Side-chain swaps in a minibinder against a glyoxalase-family protein

The target is a glyoxalase/fosfomycin resistance/dioxygenase domain-containing protein from Lactobacillaceae.

Target sequence, possibly one domain of the protein: MKTRVVLYVNDVDMSVDFWTMEFGGEVSDRQTLNGGYQNVIVKVSSEMELSIFPKDYIQIYAPEIPETVPSLMFFSEDFYHLHEEILSASEISEVNGVLTFNFQDPEGNMFVMAKA

Starting binder, 90 residues: MEDIEERRRRRLKKYVKKFKRRKKKLEDIAKNDFGEELKEDMKEFNRVWNEMKDIEKQRKLDYKKQRPVKKELRDLMYKIMAKIRELRRR

Predicted structure:
């Protein structure tokens, strides 16, 4: 099973830069939408992709769709490397025996990284 | 563990290259569209950019000094892009 999570963002380019350069994902597809907008697919693991999706498109073409961003927790063996690369990373803490830190995307959405 | 200093220098160079492209885009917008509205923002962005360039030139990278400057540059970029979006909605 593969999961794709949609992240609604104001600036697709800045979000893609974050999810690739800081987070370490890879662009796997670019999908043209009506009105010249783009949805960019970023592969973050073999089983998970992110859809970096423009809020402007939803507001214009499908305003009935909620543009909420889900809370996500990522488990990574590259935990310490990612802590160094992700500029918004909090101090490392321990929750129920698991090392974690919080981080934000360019839009201010909060996420959690956990040590696998 | 791979060579931490070498990895950090490679990552900084890649980061600077990425932001240089973004800086050029902002300069074009400031020159052609919203010059007065962005004047002070671009001045502050350029100040921090020059600080980043100075760090890049150092023979031995100071990671503790580098990270706050990267964060400030990124935050300024986000602020300016948000302001451009607002200006275009009018």
């Amino acid at each position: 099973m593969k999961t794709r999570v949609v992240l609604y963002v104001n600036d697709v380019d800045m979000s893609v830069d974050f999810w690739t350069m800081e987070f370490g994902g890879e662009v796997s597809d670019r999908q043209t939408l009506n009105g010249g907008y783009q949805n960019v697919i970023v592969k973050v693991s073999s089983e998970m992709e992110l859809s970096i999706f423009p809020k402007d498109y939803i507001q214009i073409y499908a305003p009935e769709i909620p543009e909420t961003v889900p809370s996500l927790m990522f488990f990574s063996e590259d935990f310490y490397h990612l802590h160094e690369e992700i500029l918004s990373a909090s101090e490392i803490s321990e929750v129920n025996g698991v090392l974690t830190f919080n981080f934000q995307d360019p839009e201010g959405n909060m996420f959690v990284m956990a040590k696998a | 563990m791979e060579d931490i200093e070498e990895r950090r220098r490679r990552r900084l160079k890649k980061y600077v290259k990425k932001f240089k492209r973004r800086k050029k885009k902002l300069e074009d917008i400031a020159k052609n569209d919203f010059g007065e509205e962005l004047k002070e923002d671009m001045k502050e962005f350029n100040r921090v950019w020059n600080e980043m360039k100075d760090i890049e030139k150092q023979r031995k990278l100071d990671y503790k000094k580098q990270r706050p400057v990267k964060k400030e540059l990124r935050d300024l970029m986000y602020k300016i892009m948000a302001k451009i979006r607002e200006l275009r909605r009018r």

The site includes one helical stretch of the target carrying Asp13, Met14, Asp17, Phe18, Met21 and Glu22, and another carrying His81, His83, Glu84 and Glu85. Loops add Asn10, Asp11, Ile86, Leu87, Ser88 and Pro106. The binder faces this surface with its first and third helices.

All structures and binding outcomes here are computed predictions, not measurements. Every swap is in the binder, and each mutant is built on and compared with the working design, the best one so far.

1. What is swapping arginine 11 to glutamine likely to do to binding? Prediction: likely diminish it. In the first helix, Arg11 packs against target Glu85, forms a salt bridge with it and hydrogen bonds to the backbone of target Met21. Glutamine is shorter and neutral, so it cannot keep the salt bridge, a plausible cause. The mutant has no reliable pose and is set aside.

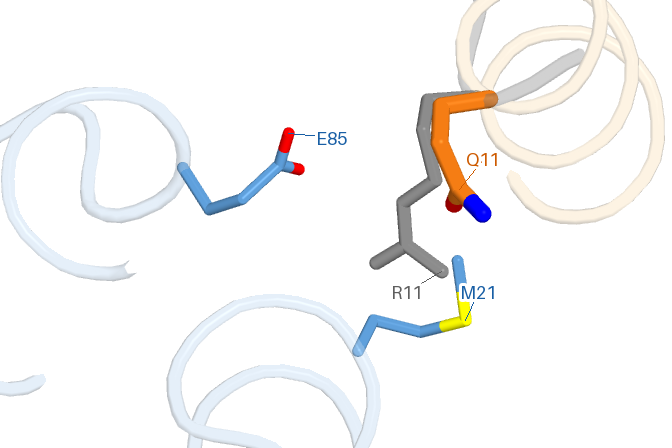
Arginine 11 to glutamine, overlaid on the earlier pose near target Met21 and Glu85, with the old side chain gray, the new one orange and target residues blue. Each close-up shows one of several predicted models, with close polar atoms joined by dashes; the text counts only contacts that most of the models share.

2. Would you expect lysine 18 to glutamine, with tyrosine 78 to histidine, to destabilise the complex? Prediction: no, stability likely stays about the same. In the first helix, Gln18 replaces lysine's salt bridge to target Asp17 with a hydrogen bond and still rests on target Met21. In the third, His78 covers target Met14 and Pro106 as tyrosine does. Similar contacts may explain the tie, and the working design stands.

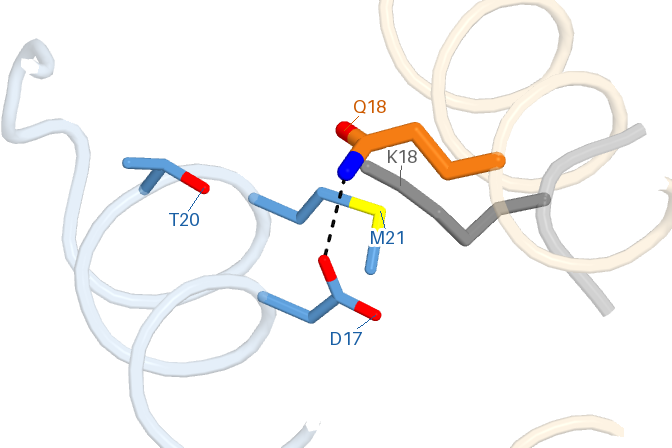
Lysine 18 to glutamine, beside target Asp17, Thr20 and Met21.

3. Where does the lysine 71 to glutamate mutant stand relative to the working design? Prediction: behind it. Lys71, in the third helix, only grazes target Leu87, and the mutant cannot be placed with confidence, so contacts offer little explanation. Reversing a charge near an acidic surface may be the trouble. Lys71 stays.

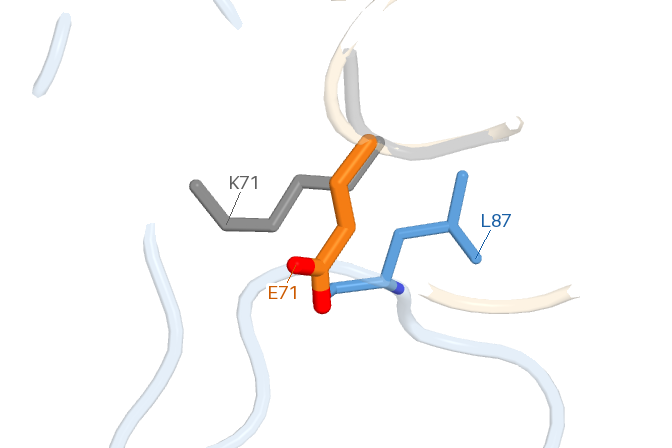
Lysine 71 to glutamate, overlaid on the earlier pose near target Leu87.

4. Is the mutant with arginine 11 to tyrosine and tyrosine 63 to glutamate a stronger binder? Prediction: no, it is weaker. No dependable pose emerges. Tyr11 lacks the charge that pairs with target Glu85. Glu63 puts an acid where a third-helix ring packs on target Glu84 and hydrogen bonds to its backbone. Either could hurt, and neither is kept.

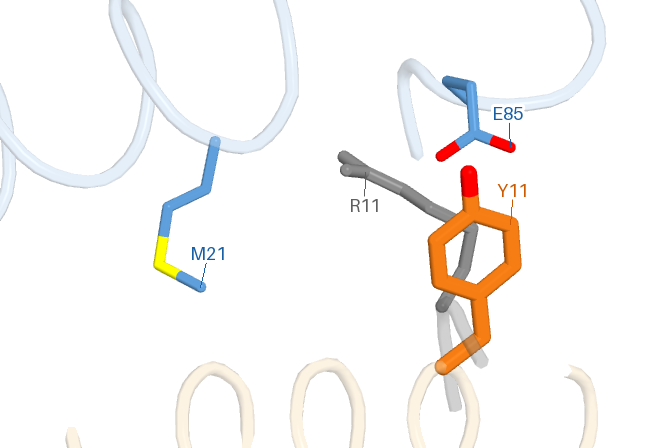
Arginine 11 to tyrosine, with target Met21 and Glu85.

5. What are arginine 7 to phenylalanine and tyrosine 63 to phenylalanine likely to do to binding? Prediction: likely diminish it. Arg7, in the first helix, packs on and hydrogen bonds to target His81 and forms a salt bridge with target Glu84. Phenylalanine supplies neither that charge nor, at position 63, tyrosine's hydroxyl. The pose is uncertain, the blame cannot be divided, and both swaps are dropped.

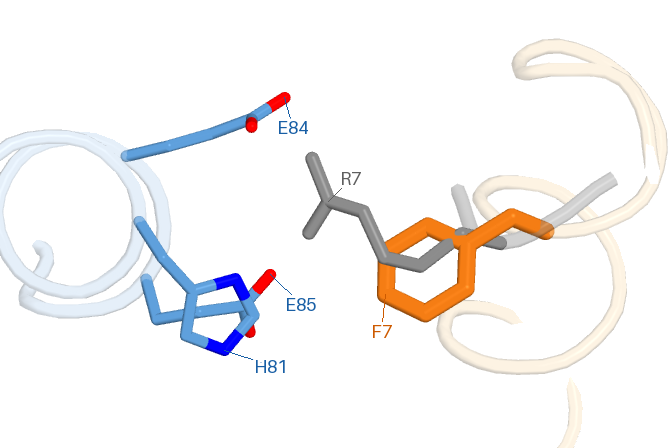
Arginine 7 to phenylalanine, overlaid on the earlier pose near target His81, Glu84 and Glu85.

6. Would you expect arginine 7 to aspartate, with arginine 22 to glutamine, to destabilise the complex? Prediction: yes, it is likely destabilised. Asp7 would bring a like charge toward target Glu84. Farther along the first helix, Gln22 cannot reproduce arginine's salt bridges with target Asp13 and Asp17. The mutant has no trustworthy pose to confirm either explanation, and both arginines stay.

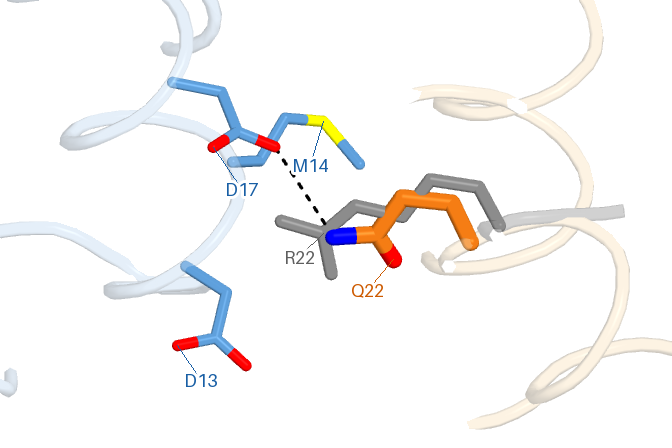
Arginine 22 to glutamine, with target Asp13, Met14 and Asp17.

7. Where does the mutant with lysine 18 to phenylalanine and tyrosine 63 to phenylalanine stand? Prediction: ahead of the working design. Phe18 gives up the salt bridge but packs on target Asp17 and Met21, and a ring plausibly suits methionine's greasy side chain. Phe63 still lies against target Glu84, without the backbone hydrogen bond. Binder Tyr15 also gains contact with target Met21. Both swaps carry forward and share the credit. Since Phe63 is tolerated here, losing Arg7 looks the likelier problem in mutant 5.

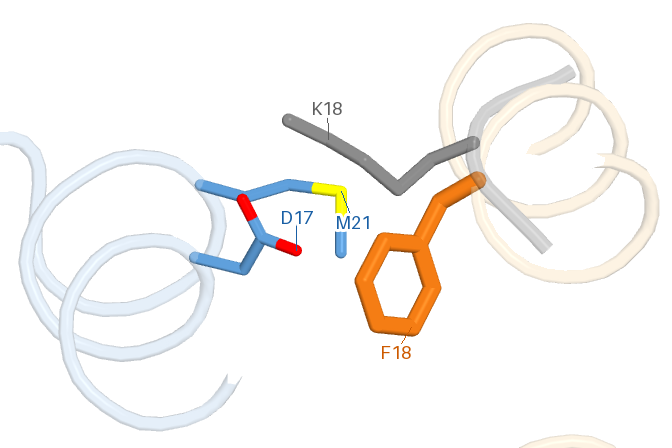
Lysine 18 to phenylalanine, beside target Asp17 and Met21.

8. Is the mutant with phenylalanine 63 to tryptophan and arginine 67 to lysine a stronger binder? Prediction: yes, stronger. Trp63 offers target Glu84 a broader ring. One turn along, Lys67 packs on target Leu87 as arginine does, but its backbone hydrogen bonds shift from target Glu84 and Ile86 to His83 and Glu84. A positive group generally suits exposed carbonyls at a helix end. Either swap may be responsible, and both join the working design.

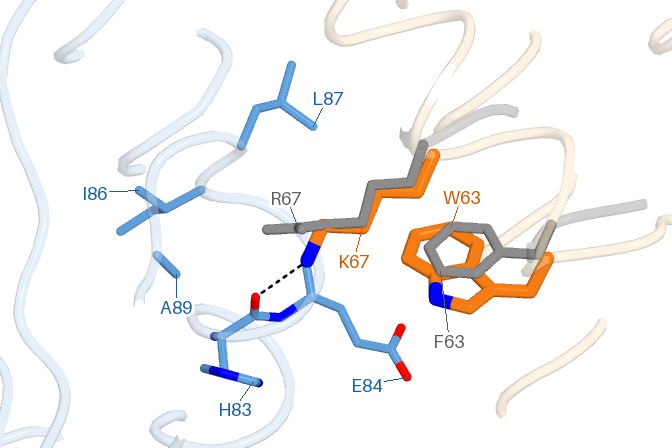
Arginine 67 to lysine and phenylalanine 63 to tryptophan, with target His83, Glu84, Ile86, Leu87 and Ala89.

9. What is methionine 81 to arginine likely to do to binding? Prediction: likely enhance it greatly. Binder Met81, in the third helix, packs on target Met14. Arginine keeps that packing and adds salt bridges to target Asp11 and Asp13. It seems to fit a mixed patch, with a carbon chain for the methionine and a charged tip for the acids. Binder Met77 and Lys71 also pick up contacts with target Met14 and Ser88, respectively. Arg81 carries forward.

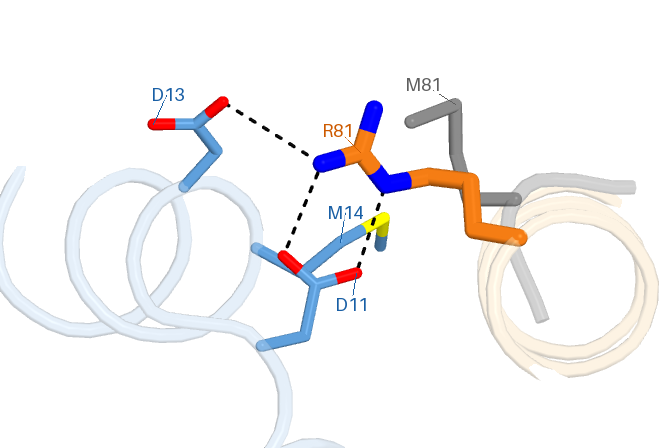
Methionine 81 to arginine, with target Asp11, Asp13 and Met14.

10. Would you expect tyrosine 15 to phenylalanine, with lysine 67 to tyrosine, to destabilise the complex? Prediction: yes, likely by a large margin. In the first helix, Tyr15 packs on target Met21, whereas Phe15 holds no lasting contact. Tyr67 packs on target Leu87 and hydrogen bonds to its backbone, but loses lysine's charge and its bonds to the backbone of target His83 and Ile86. Both losses may matter, and neither swap is kept.

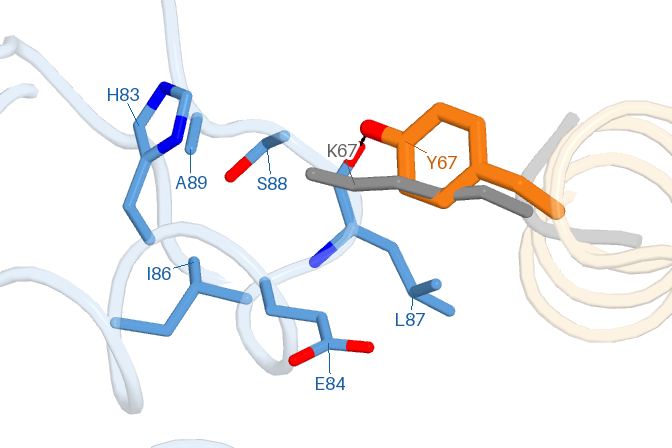
Lysine 67 to tyrosine, with target His83, Glu84, Ile86, Leu87, Ser88 and Ala89.

11. Where does the mutant with arginine 8 to histidine and arginine 81 to lysine stand? Prediction: far behind the working design. In the first helix, Arg8 packs on target Glu84 and forms a salt bridge with it, while the shorter His8 makes no consistent contact. Lys81 retains target Asp11 and Met14 but loses Asp13, perhaps because its small amine spans less than arginine's broad tip. The effects cannot be separated, and both arginines stay.

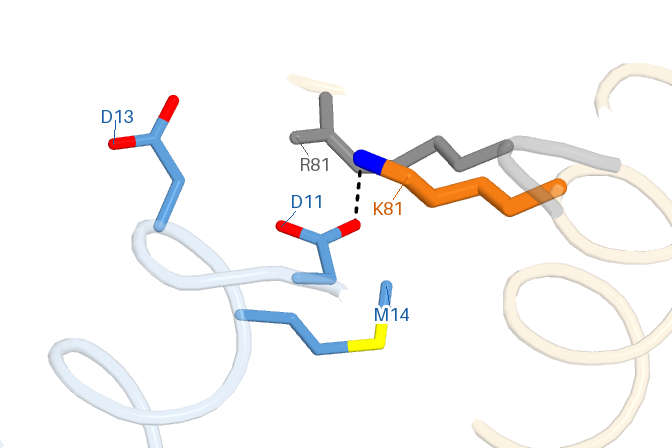
Arginine 81 to lysine, with target Asp11, Asp13 and Met14.

12. Is the mutant with arginine 8 to tryptophan and lysine 14 to arginine a stronger binder? Prediction: no, it is weaker. Trp8 hydrogen bonds to target Glu84 and packs on it and Glu85, but the salt bridge goes, as does binder Arg7's. Arg14, in the same helix, touches target Met21 just as lysine does. Lost charge pairing is a reasonable suspect, though neither swap is tested alone. Both are dropped.

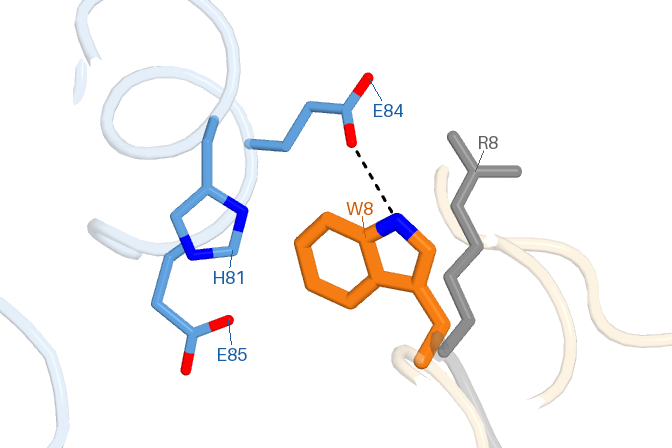
Arginine 8 to tryptophan, with target His81, Glu84 and Glu85.

13. What is arginine 89 to histidine likely to do to binding? Prediction: likely nothing. Arg89, at the tip of the third helix, forms a salt bridge with target Asp56, which His89 only brushes. An ion pair at the edge of the interface may contribute little. The working design is unchanged.

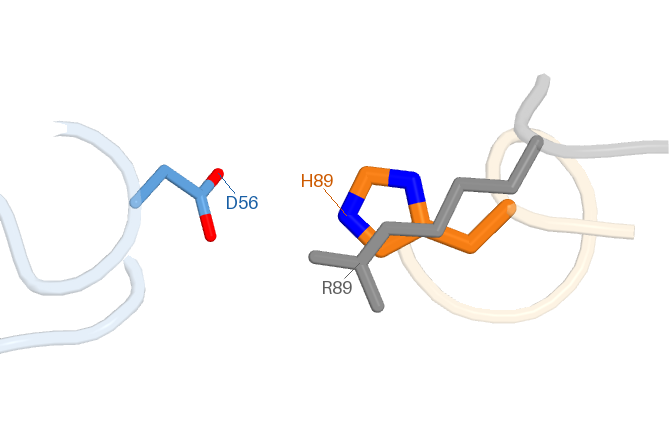
Arginine 89 to histidine, near target Asp56.

14. Would you expect tyrosine 15 to tryptophan to destabilise the complex? Prediction: no, it is likely stabilised. Where tyrosine packs only on target Met21, tryptophan also reaches target Glu22 and Leu87. The larger ring appears to bridge both halves of the site, which fits Phe15 falling out of contact in mutant 10. Although binder Lys67, Lys71 and Met77 shed some contacts, Trp15 joins the working design.

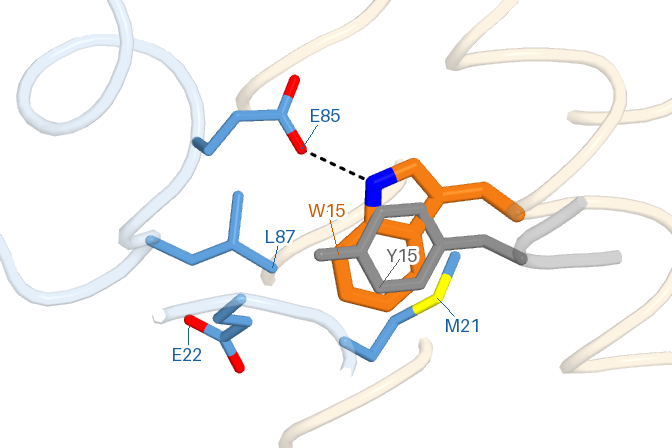
Tyrosine 15 to tryptophan, with target Met21, Glu22, Glu85 and Leu87.

15. Where does the arginine 74 to glutamate mutant stand? Prediction: behind the working design. Arg74, in the third helix, packs on target Glu22 and Leu87 and forms a salt bridge with Glu22. Glu74 still touches the leucine but sets a negative charge beside that acid. Attraction turning into repulsion probably explains the decline, and Arg74 stays.

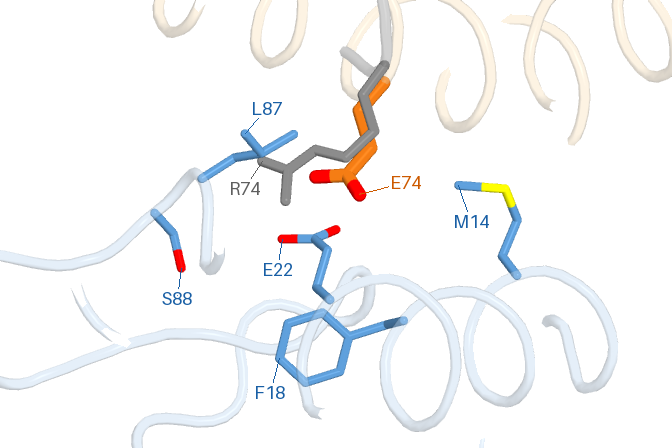
Arginine 74 to glutamate, with target Met14, Phe18, Glu22, Leu87 and Ser88.

16. Is the mutant with glutamate 51 to lysine and glutamine 58 to glutamate a stronger binder? Prediction: no, it binds about as well. Position 51 lies in the second helix and position 58 in a loop, and neither keeps contact with the target before or after. That presumably makes their charges unimportant here. Neither swap is adopted.

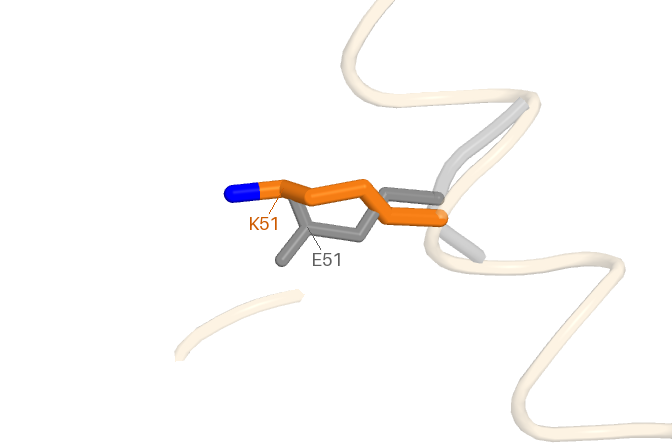
Glutamate 51 to lysine, with no target residue close enough to draw.

17. What is arginine 11 to leucine likely to do to binding? Prediction: likely diminish it. Leu11 still packs on target Glu85 but loses the salt bridge and the hydrogen bond to the backbone of target Met21. Binder Lys14 takes over both, apparently without making up the difference. Together with the glutamine and tyrosine mutants, this suggests that position 11 needs arginine's reach and charge, and Arg11 stays.

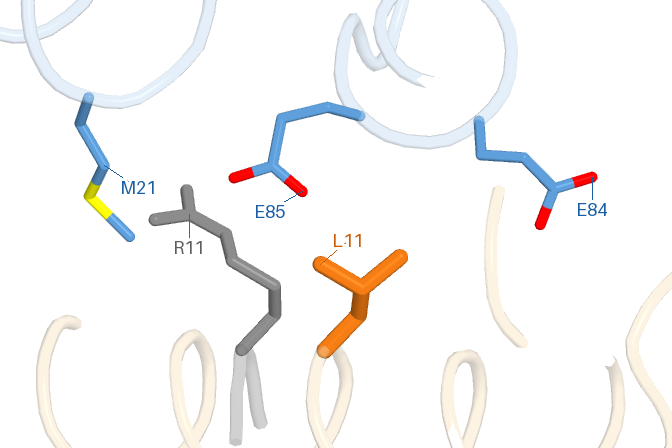
Arginine 11 to leucine, with target Met21, Glu84 and Glu85.

18. Would you expect lysine 70 to alanine to destabilise the complex? Prediction: yes, it is likely destabilised. Both side chains touch target Leu87 from the third helix, so the local contacts do not settle why. Alanine offers less surface and no charge, which may matter. The first helix's contacts also shift, with binder Arg7, Arg8 and Arg11 each losing a polar interaction. Lys70 stays.

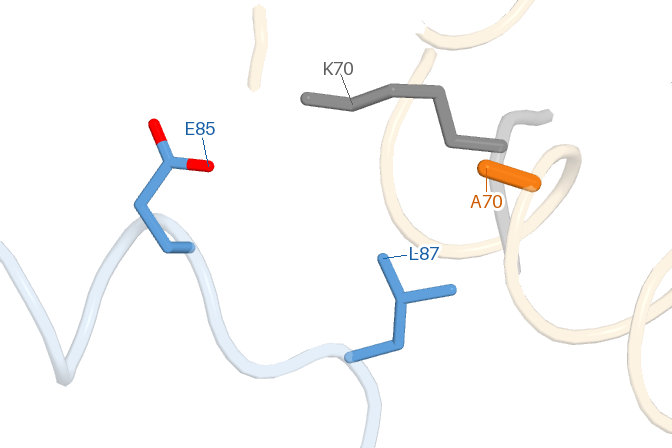
Lysine 70 to alanine, with target Glu85 and Leu87.

The best design overall is mutant 14, which differs from the start at Trp15, Phe18, Trp63, Lys67 and Arg81. It has a confidently modelled interface and is predicted to bind far better than the starting binder.

Its sequence: MEDIEERRRRRLKKWVKFFKRRKKKLEDIAKNDFGEELKEDMKEFNRVWNEMKDIEKQRKLDWKKQKPVKKELRDLMYKIRAKIRELRRR

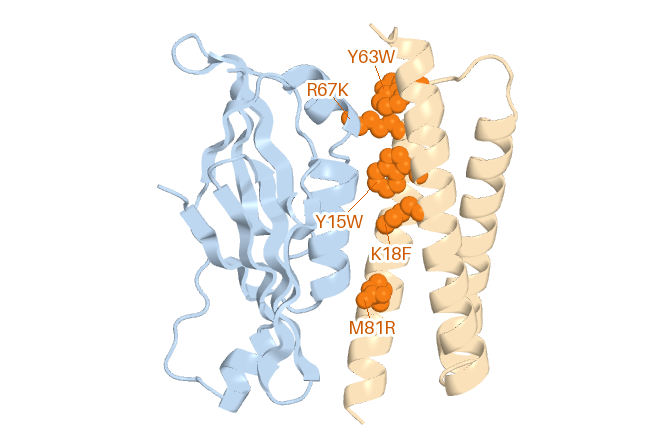
The whole final complex, with the target pale blue, the binder pale orange and side chains that differ from the start as orange spheres.

For this target, the predictions favor long, positive side chains at the acidic patches. That means binder arginines at 7, 8 and 11 facing target Glu84 and Glu85, at 22 facing target Asp17, and at 74 facing target Glu22. Above all, they favor binder Arg81, which packs on target Met14 while pairing with target Asp11 and Asp13.

Between the charges, they favor aromatic rings: binder Trp15 across target Met21, Glu22 and Leu87, Phe18 on target Met21, and Trp63 on target Glu84. Binder lysines at 67, 70 and 71 surround target Leu87, with Lys67 also reaching the target backbone. Support for positions 7, 8, 18, 22, 63 and 67 comes from paired swaps and is less certain.

The predictions argue against acids at binder positions 71 and 74, neutral replacements for Arg11, and trimming Lys70 to alanine. Paired swaps also caution against lysine at 81, phenylalanine at 15, tyrosine at 67 and acids at 7 or 63. The swaps tried at 51, 58, 78 and 89 make little predicted difference.